The starting design is an 83-residue helical minibinder, modelled with its first and third helices and a loop lying against bovine cytochrome c oxidase assembly factor 5. Nothing here is measured in a lab: the structures and the outcomes are all computed.

Target sequence: MPRYYEDKPEGGACAGVKEDLGLCLLQSDCVLKEGKSPRQCLKEGNCKALKYSFFECKRSMLDARSRFRGRKGY

Starting design: MTLVEAKRMVLAIIRQAGSREEALRRIRSLARRFRRSLRRQGMSEGEVRQNVRIMVSFALFQLDPGLDEDPNPSEEQRLLADN

Computed backbone of the complex, before any changes:
Amino acid sequence: MPRYYEDKPEGGACAGVKEDLGLCLLQSDCVLKEGKSPRQCLKEGNCKALKYSFFECKRSMLDARSRFRGRKGY
Amino acid sequence: MTLVEAKRMVLAIIRQAGSREEALRRIRSLARRFRRSLRRQGMSEGEVRQNVRIMVSFALFQLDPGLDEDPNPSEEQRLLADN
């Protein structure tokens, strides 16, 4: 039930990794020759290194968000 | 317009849009322009359909905040509509 604006990319590191992952999938034969969606191709094992990097980035961002309140940088 | 250019424009829309609905509206408009451009370039209807479907699938993948949800079929059909 996440809403788009609550999870809107901020242009940070995770957005960049997500873009790289999507571009990697679009270069795969799974997308280009078999015509499958990027998500289907990811399930089939394409671009796993970037998938892992994305999950690690998201976990790091959620941990940082839970620690910081306001703009004081504590 | 090439597929590479279309993908880059999708990413720009997603970065700039303030809501999912705004992003979908702009991506649909882009898909229609992309389709027309490919036809002007002399591509067959099969090639046009394939390229537009790839662009739309990429857009929906990028709009998903995680990796766990399948595309909403209703949104996908909306973006693929040729009218």

On binder helix 1, Lys7 rests on target Leu23, while Leu11 touches target Glu19 and Arg15 forms a salt bridge with it. On helix 3, Ile54 and Phe58 cover target Leu26, and Phe61 sits among target Lys18, Leu21, Gly22, Leu25, Pro38 and Leu42. The following loop hydrogen-bonds to target Lys18, sets Leu67 against a hydrophobic patch, and pairs Asp70 with target Arg39. Every replacement is made in the binder, and the starting design is the running best until a variant beats it.

Trial 1 sets Ser19Leu against the running best, and the two are predicted to be equivalent. Ser19, in the loop after binder helix 1, only grazes target Tyr4. The leucine lies against target Asp7, and their backbones share a hydrogen bond. Added contact need not mean a better design, and the serine stays.

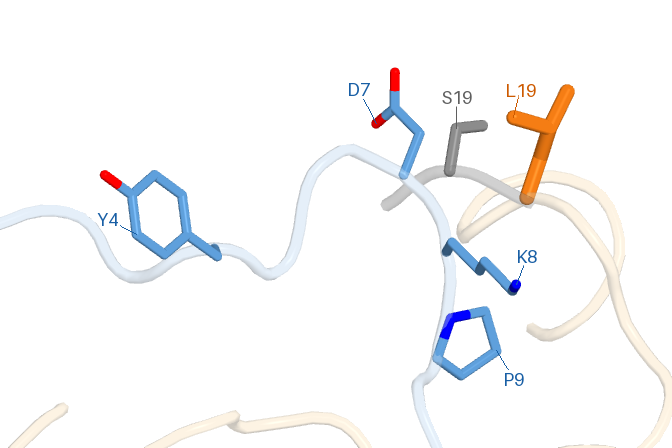
Ser19Leu, with the old side chain in gray, the new one in orange, and target Tyr4, Asp7, Lys8 and Pro9 in blue. Only one of the repeated predictions is pictured each time, with dashes for its possible hydrogen bonds; only those that persist from model to model count as bonds in the text.

The Ser19Phe variant of trial 2 brings no predicted gain or loss and is set aside. The aromatic ring finds no lasting partner on the target. Since a small polar residue and two larger hydrophobic ones fare alike, this loop position probably contributes little.

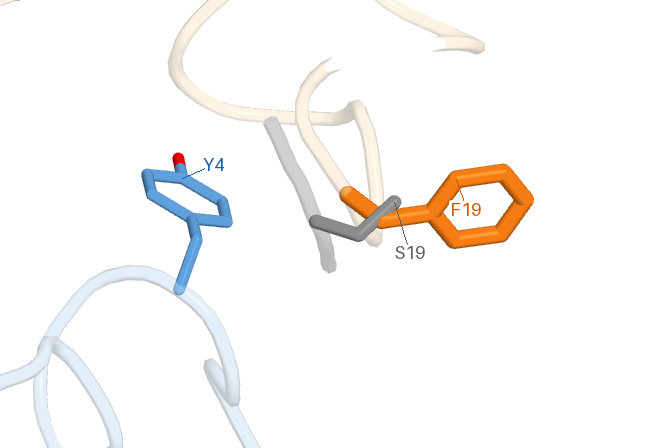
Ser19Phe, shown with target Tyr4.

In trial 3, the outcome of Arg15His is a predicted loss of binding, so the arginine stays. Arg15 reaches from helix 1 to pair with target Glu19. Histidine is shorter and mostly uncharged at neutral pH, so it plausibly cannot supply that salt bridge. The variant cannot be placed reliably on the target, however, which leaves its contacts unknown.

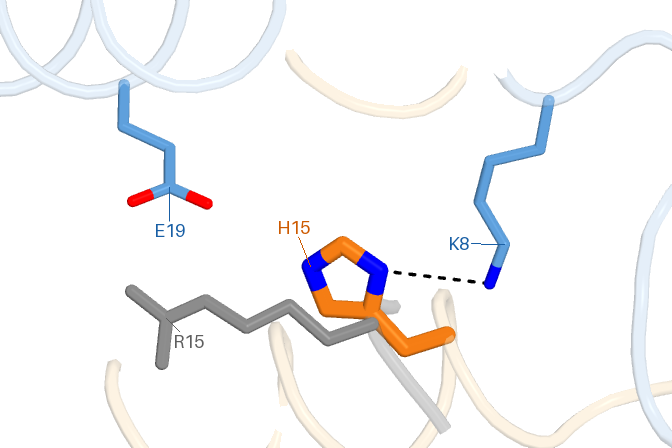
Arg15His, shown with target Lys8 and Glu19.

Trial 4 compares Gln50Phe with the running best, and predicted binding is better. On helix 3, Gln50 only brushes target Val31, Leu32 and Gly35. The phenylalanine settles against target Leu32 and Gly35, and binder Leu11 gains contact with target Leu23. A flat ring probably suits this spot, where a leucine offers nonpolar surface and a glycine leaves the backbone accessible. This variant becomes the running best.

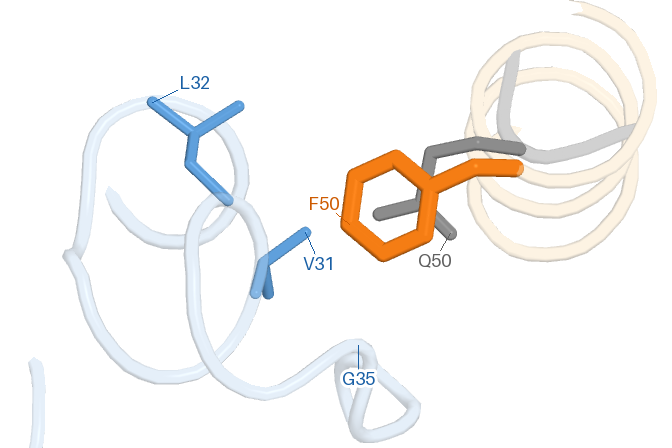
Gln50Phe, shown with target Val31, Leu32 and Gly35.

The Val4Leu/Asp70Pro variant of trial 5 is predicted to bind worse and is dropped. Position 4, on helix 1, has no stable target contact with either side chain. In the loop, Pro70 gives up the aspartate's salt bridge and scarcely reaches target Arg39. Packing is also lost elsewhere, including that of binder Phe50 on target Gly35. With both replacements made together, this trial cannot assign the loss to either.

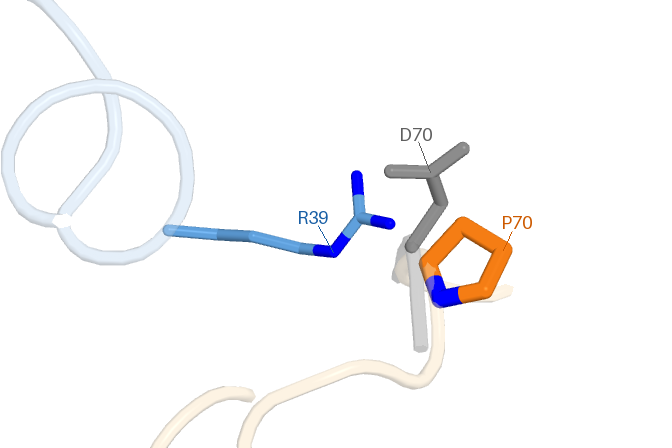
Asp70Pro, shown with target Arg39.

In trial 6, the outcome of Lys7Ala/Asp64Ala is a large gain in predicted binding. Lys7 on helix 1 lies across target Leu23 and Leu26, which the alanine hardly touches. Loop position 64 keeps its backbone hydrogen bond to target Lys18. Meanwhile binder Leu3 reaches target Leu26, and binder Asp68 gains a salt bridge with target Arg39. Removing a charged side chain from a leucine surface may help the helix settle, but neither replacement is tested alone. Both are carried into the new running best.

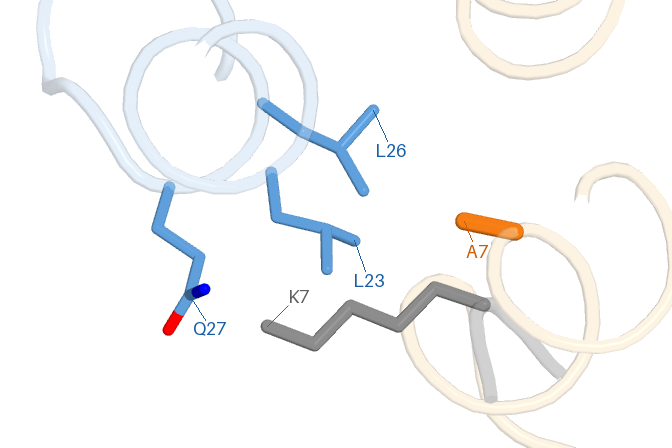
Lys7Ala, shown with target Leu23, Leu26 and Gln27.

Trial 7 weighs Gly66Asp against the running best and predicts a tie. The loop glycine's backbone hydrogen-bonds to target Lys18. An aspartate might seem a natural partner for that lysine, yet it holds no steady contact, and binder Asp68 loses its links to target Arg39. New contacts elsewhere, such as binder Val4 on target Gln27, may compensate. Gly66 is retained.

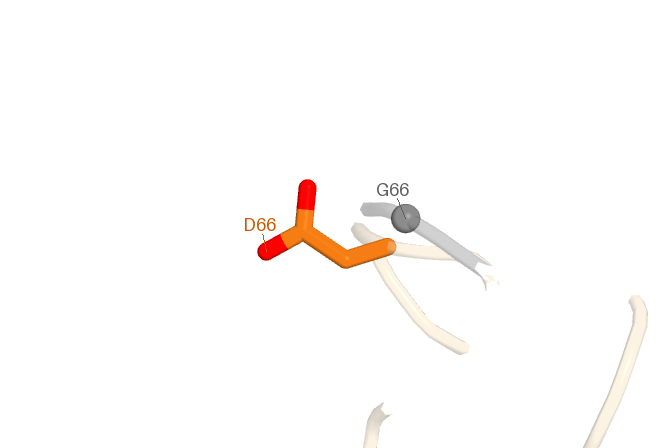
Gly66Asp, with no target residue near enough to be drawn.

The Ala17Leu variant of trial 8 is expected to bind worse and is discarded. Position 17 lies in the loop after helix 1, and neither side chain engages the target consistently. The contacts do not explain this loss.

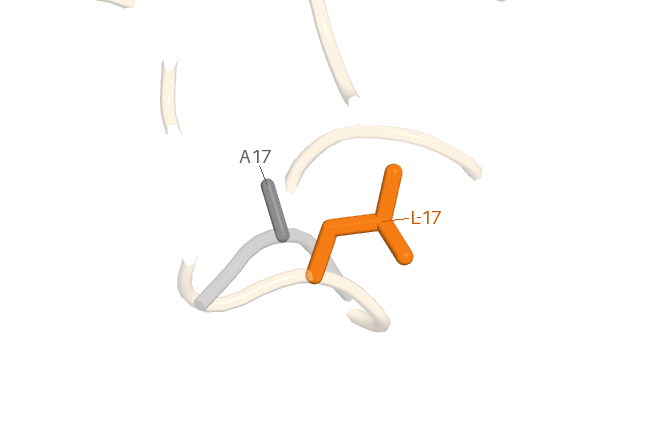
Ala17Leu, with no target residue within drawing range.

In trial 9, the outcome of Asp70Tyr is no real change in predicted binding. The loop's salt bridge to target Arg39 gives way to a tyrosine that both hydrogen-bonds to the arginine and lies against it. Arginine offers a broad surface as well as a charge, so one kind of interaction may stand in for the other. The running best is unchanged.

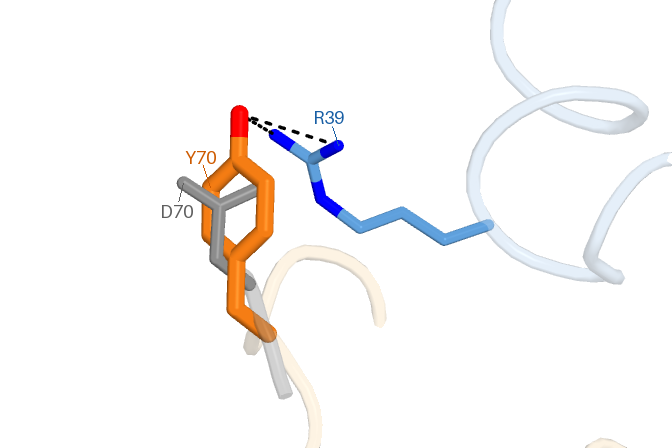
Asp70Tyr, shown with target Arg39.

Trial 10 puts Phe50His beside the running best, and they are computed to be about equal. Phenylalanine's packing against target Leu32 and Gly35 is exchanged for a hydrogen bond to the backbone of that leucine. Histidine is also a flat ring, but a polar one, which suggests that this site can be satisfied in more than one way. Phe50 stays.

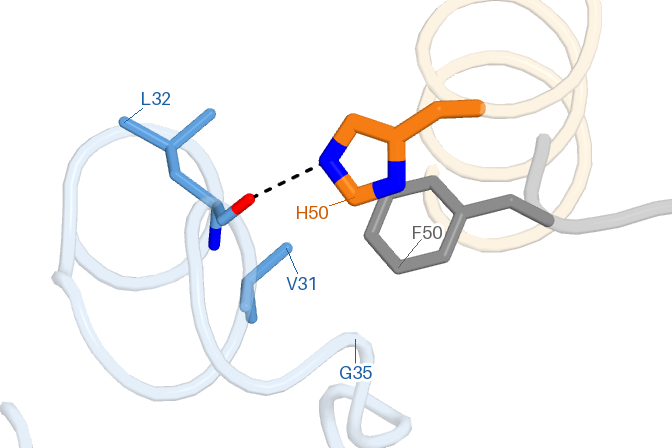
Phe50His, shown with target Val31, Leu32 and Gly35.

The Ile14Lys/Ser57Phe variant of trial 11 has weaker predicted binding and is dropped. On helix 1, a glancing contact with target Tyr4 becomes a backbone hydrogen bond to target Arg3. On helix 3, Phe57 covers target Ser37 and Pro38, where the serine only skims the proline. However, binder Leu67 leaves target Lys18, and binder Asp68 loses its salt bridge to target Arg39. Either replacement could be responsible for the outcome.

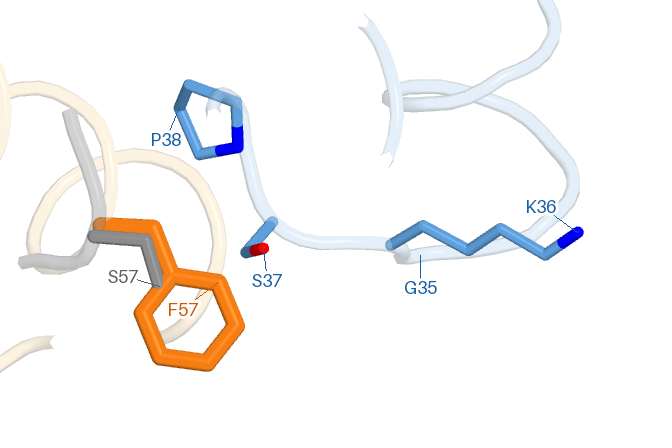
Ser57Phe, shown with target Gly35, Lys36, Ser37 and Pro38.

In trial 12, the outcome of Phe61Trp is essentially unchanged predicted binding. The tryptophan occupies the same largely hydrophobic site opposite helix 3, keeps the backbone hydrogen bond to target Lys18, and extends to target Arg39. Nearby, binder Phe58 loses touch with target Leu23. The site appears to accept a larger ring without rewarding it, and Phe61 is retained.

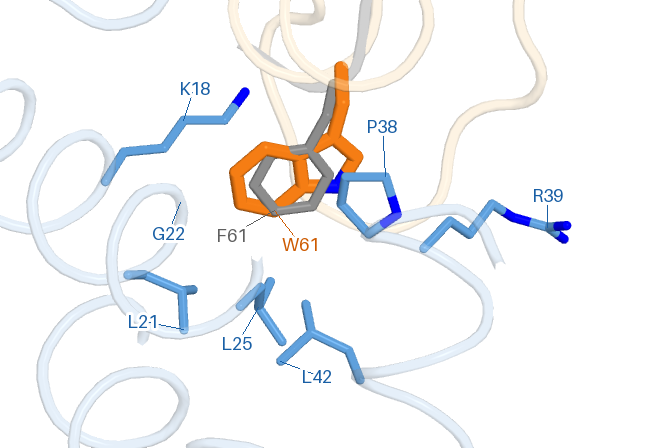
Phe61Trp, shown with target Lys18, Leu21, Gly22, Leu25, Pro38, Arg39 and Leu42.

Trial 13 compares Asp70Pro alone with the running best, and the prediction is slightly better. Proline rests against target Arg39 in place of the salt bridge, and binder Asp68 picks up a salt bridge to target Lys43. Proline restricts the backbone and may steady the loop in a useful shape. The variant becomes the running best. The loss in trial 5 may therefore reflect Val4Leu, or the different design in which the proline sits there.

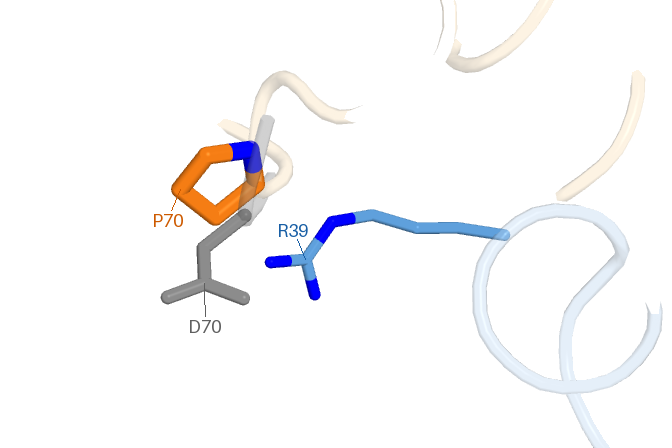
Asp70Pro, shown beside target Arg39.

The Ala17Leu/Leu67Trp variant of trial 14 is predicted to bind worse and is not kept. Position 17 again makes no lasting contact. Loop residue Leu67 touches target Lys18, Leu21, Leu42, Phe54 and Phe55, whereas the tryptophan leaves target Lys18 and Leu21 and meets target Lys51. The bulky ring may fit less well, but Ala17Leu is already unfavorable alone in trial 8, so the tryptophan's share is uncertain.

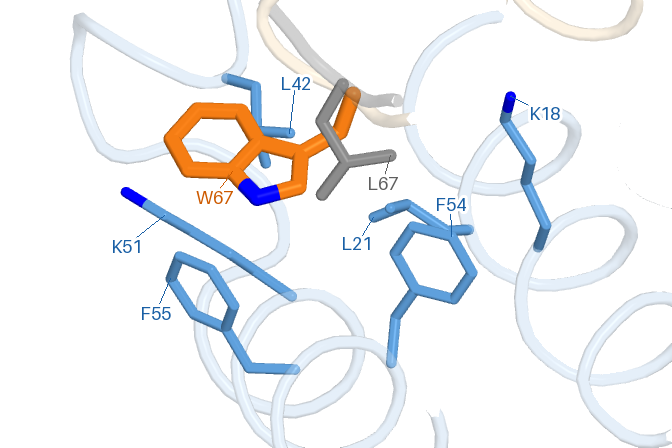
Leu67Trp, shown with target Lys18, Leu21, Leu42, Lys51, Phe54 and Phe55.

In trial 15, the outcome of Gln62Met is no appreciable shift in predicted binding. Gln62 on helix 3 lies along target Lys18 and hydrogen-bonds to its backbone. Methionine gives up that bond but packs against both target Lys18 and Glu19. A flexible side chain of similar length seems an adequate substitute, though it offers no advantage, and the glutamine stays.

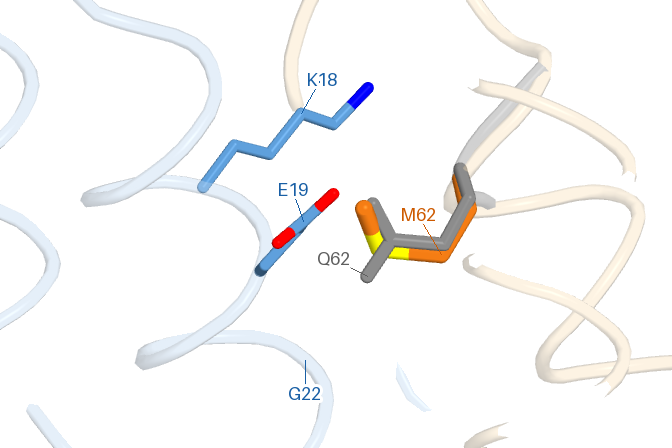
Gln62Met, shown with target Lys18, Glu19 and Gly22.

Trial 16 sets Arg78Phe against the running best, and they come out level in the prediction. Position 78 is on helix 4, where neither residue holds a contact with the target. That probably explains why so large a change in chemistry matters so little. Arg78 remains.

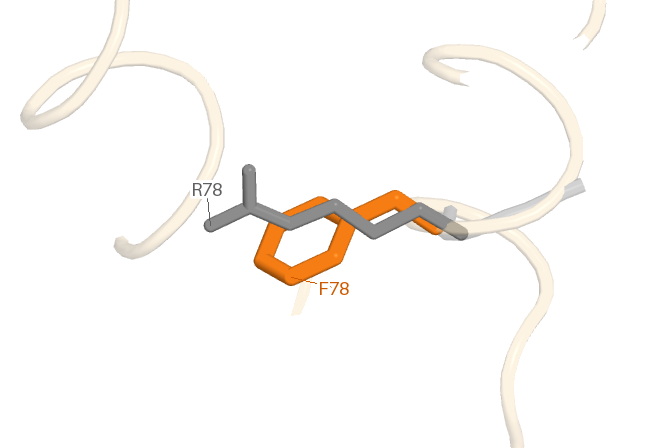
Arg78Phe, with no target residue close enough to appear.

The Asp68Glu variant of trial 17 shows neither gain nor loss in computed binding. Asp68 forms salt bridges with target Arg39 and Lys43, along with a backbone hydrogen bond to the arginine. The longer glutamate pairs with target Lys72 instead, and binder Pro70 comes away from target Arg39. Having several basic partners within reach may make the exchange roughly even. The aspartate is kept.

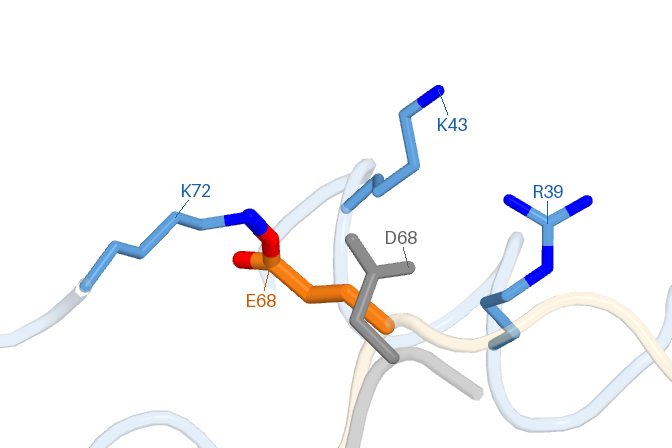
Asp68Glu, shown with target Arg39, Lys43 and Lys72.

In trial 18, the outcome of Phe61Gln is no real change in predicted binding. Glutamine preserves the backbone hydrogen bond to target Lys18 and the contact with target Pro38, but gives up the rest of the ring's extensive packing. New contacts, such as a backbone hydrogen bond from binder Glu69 to target Arg39, do not clearly account for this tolerance. Phe61 stays, though a residue that looks central is not necessarily indispensable.

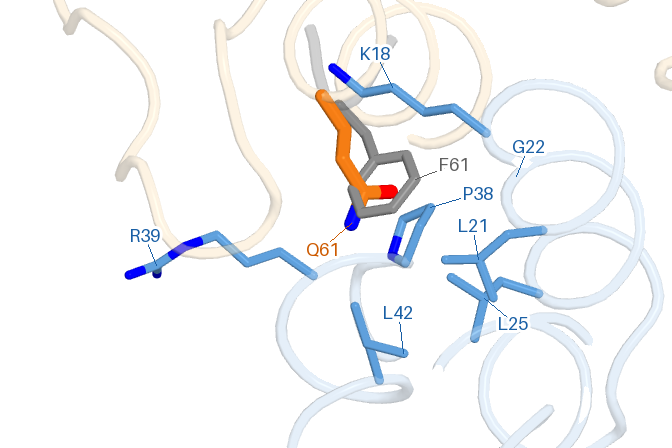
Phe61Gln, shown with target Lys18, Leu21, Gly22, Leu25, Pro38, Arg39 and Leu42.

Trial 19 compares Leu67Phe/Pro70Ala with the running best, and predicted binding is worse. Like the tryptophan before it, Phe67 loses target Lys18 and Leu21 and touches target Lys51. Ala70 only grazes target Arg39, against which the proline packs. A poorer aromatic fit, a looser loop, or both could lie behind the result, and neither replacement is carried forward.

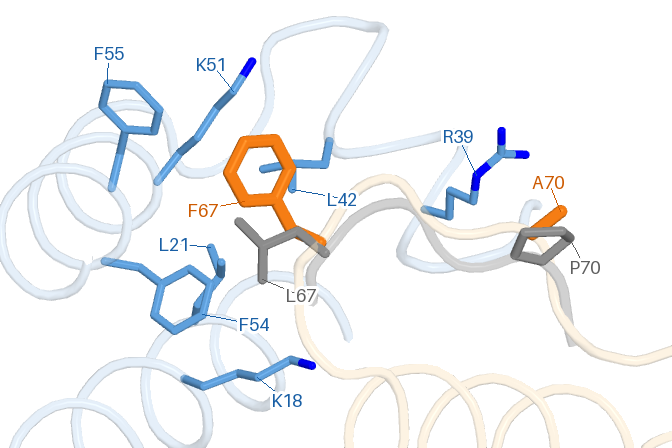
Leu67Phe/Pro70Ala, shown with target Lys18, Leu21, Arg39, Leu42, Lys51, Phe54 and Phe55.

The best design overall is that of trial 13, which carries Lys7Ala/Gln50Phe/Asp64Ala/Asp70Pro. It is predicted to bind far better than the starting design, and its interface is modelled with confidence.

Final design: MTLVEAARMVLAIIRQAGSREEALRRIRSLARRFRRSLRRQGMSEGEVRFNVRIMVSFALFQLAPGLDEPPNPSEEQRLLADN

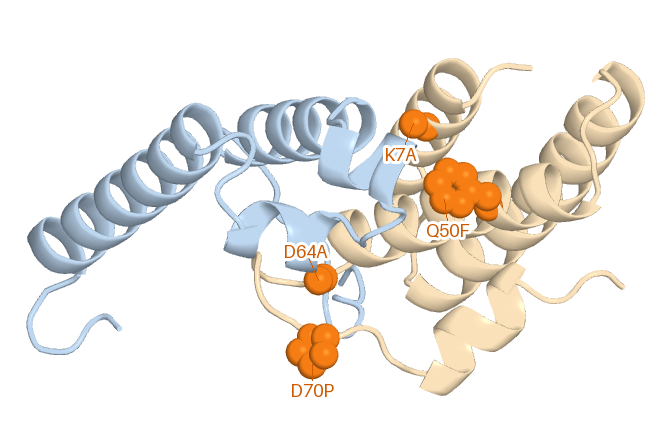
The whole final complex, with the target in pale blue, the binder in pale orange, and the side chains that differ from the start as orange spheres.

The predictions favor a binder that covers the target's helical surface around Leu23 and Leu26 with nonpolar side chains, here binder Leu3, Leu11, Ile54 and Phe58. Beside that patch they favor arginine over histidine at binder position 15, opposite target Glu19. At binder position 50 they favor a ring against target Leu32: phenylalanine improves on glutamine, and histidine does about as well as phenylalanine. Alanines at binder positions 7 and 64 bring the largest predicted gain, which can be credited only to the pair.

Binder Phe61 and Gln62 and the loop after them carry the rest of the interface, around target Lys18 and Arg39. Position 61 tolerates tryptophan or glutamine, and position 62 tolerates methionine. The favored loop has leucine at 67 against target Leu21, Leu42, Phe54 and Phe55, an acidic residue at 68 facing the target's basic side chains, and, by a slight margin, proline at 70.

The predictions argue against histidine at binder position 15 and leucine at 17. They also give reason for caution with aromatic residues at 67, and with Val4Leu, Ile14Lys, Ser57Phe and Pro70Ala, although each of these is seen only in an unfavorable pair. Larger hydrophobic side chains at binder positions 19 and 78 bring no predicted benefit.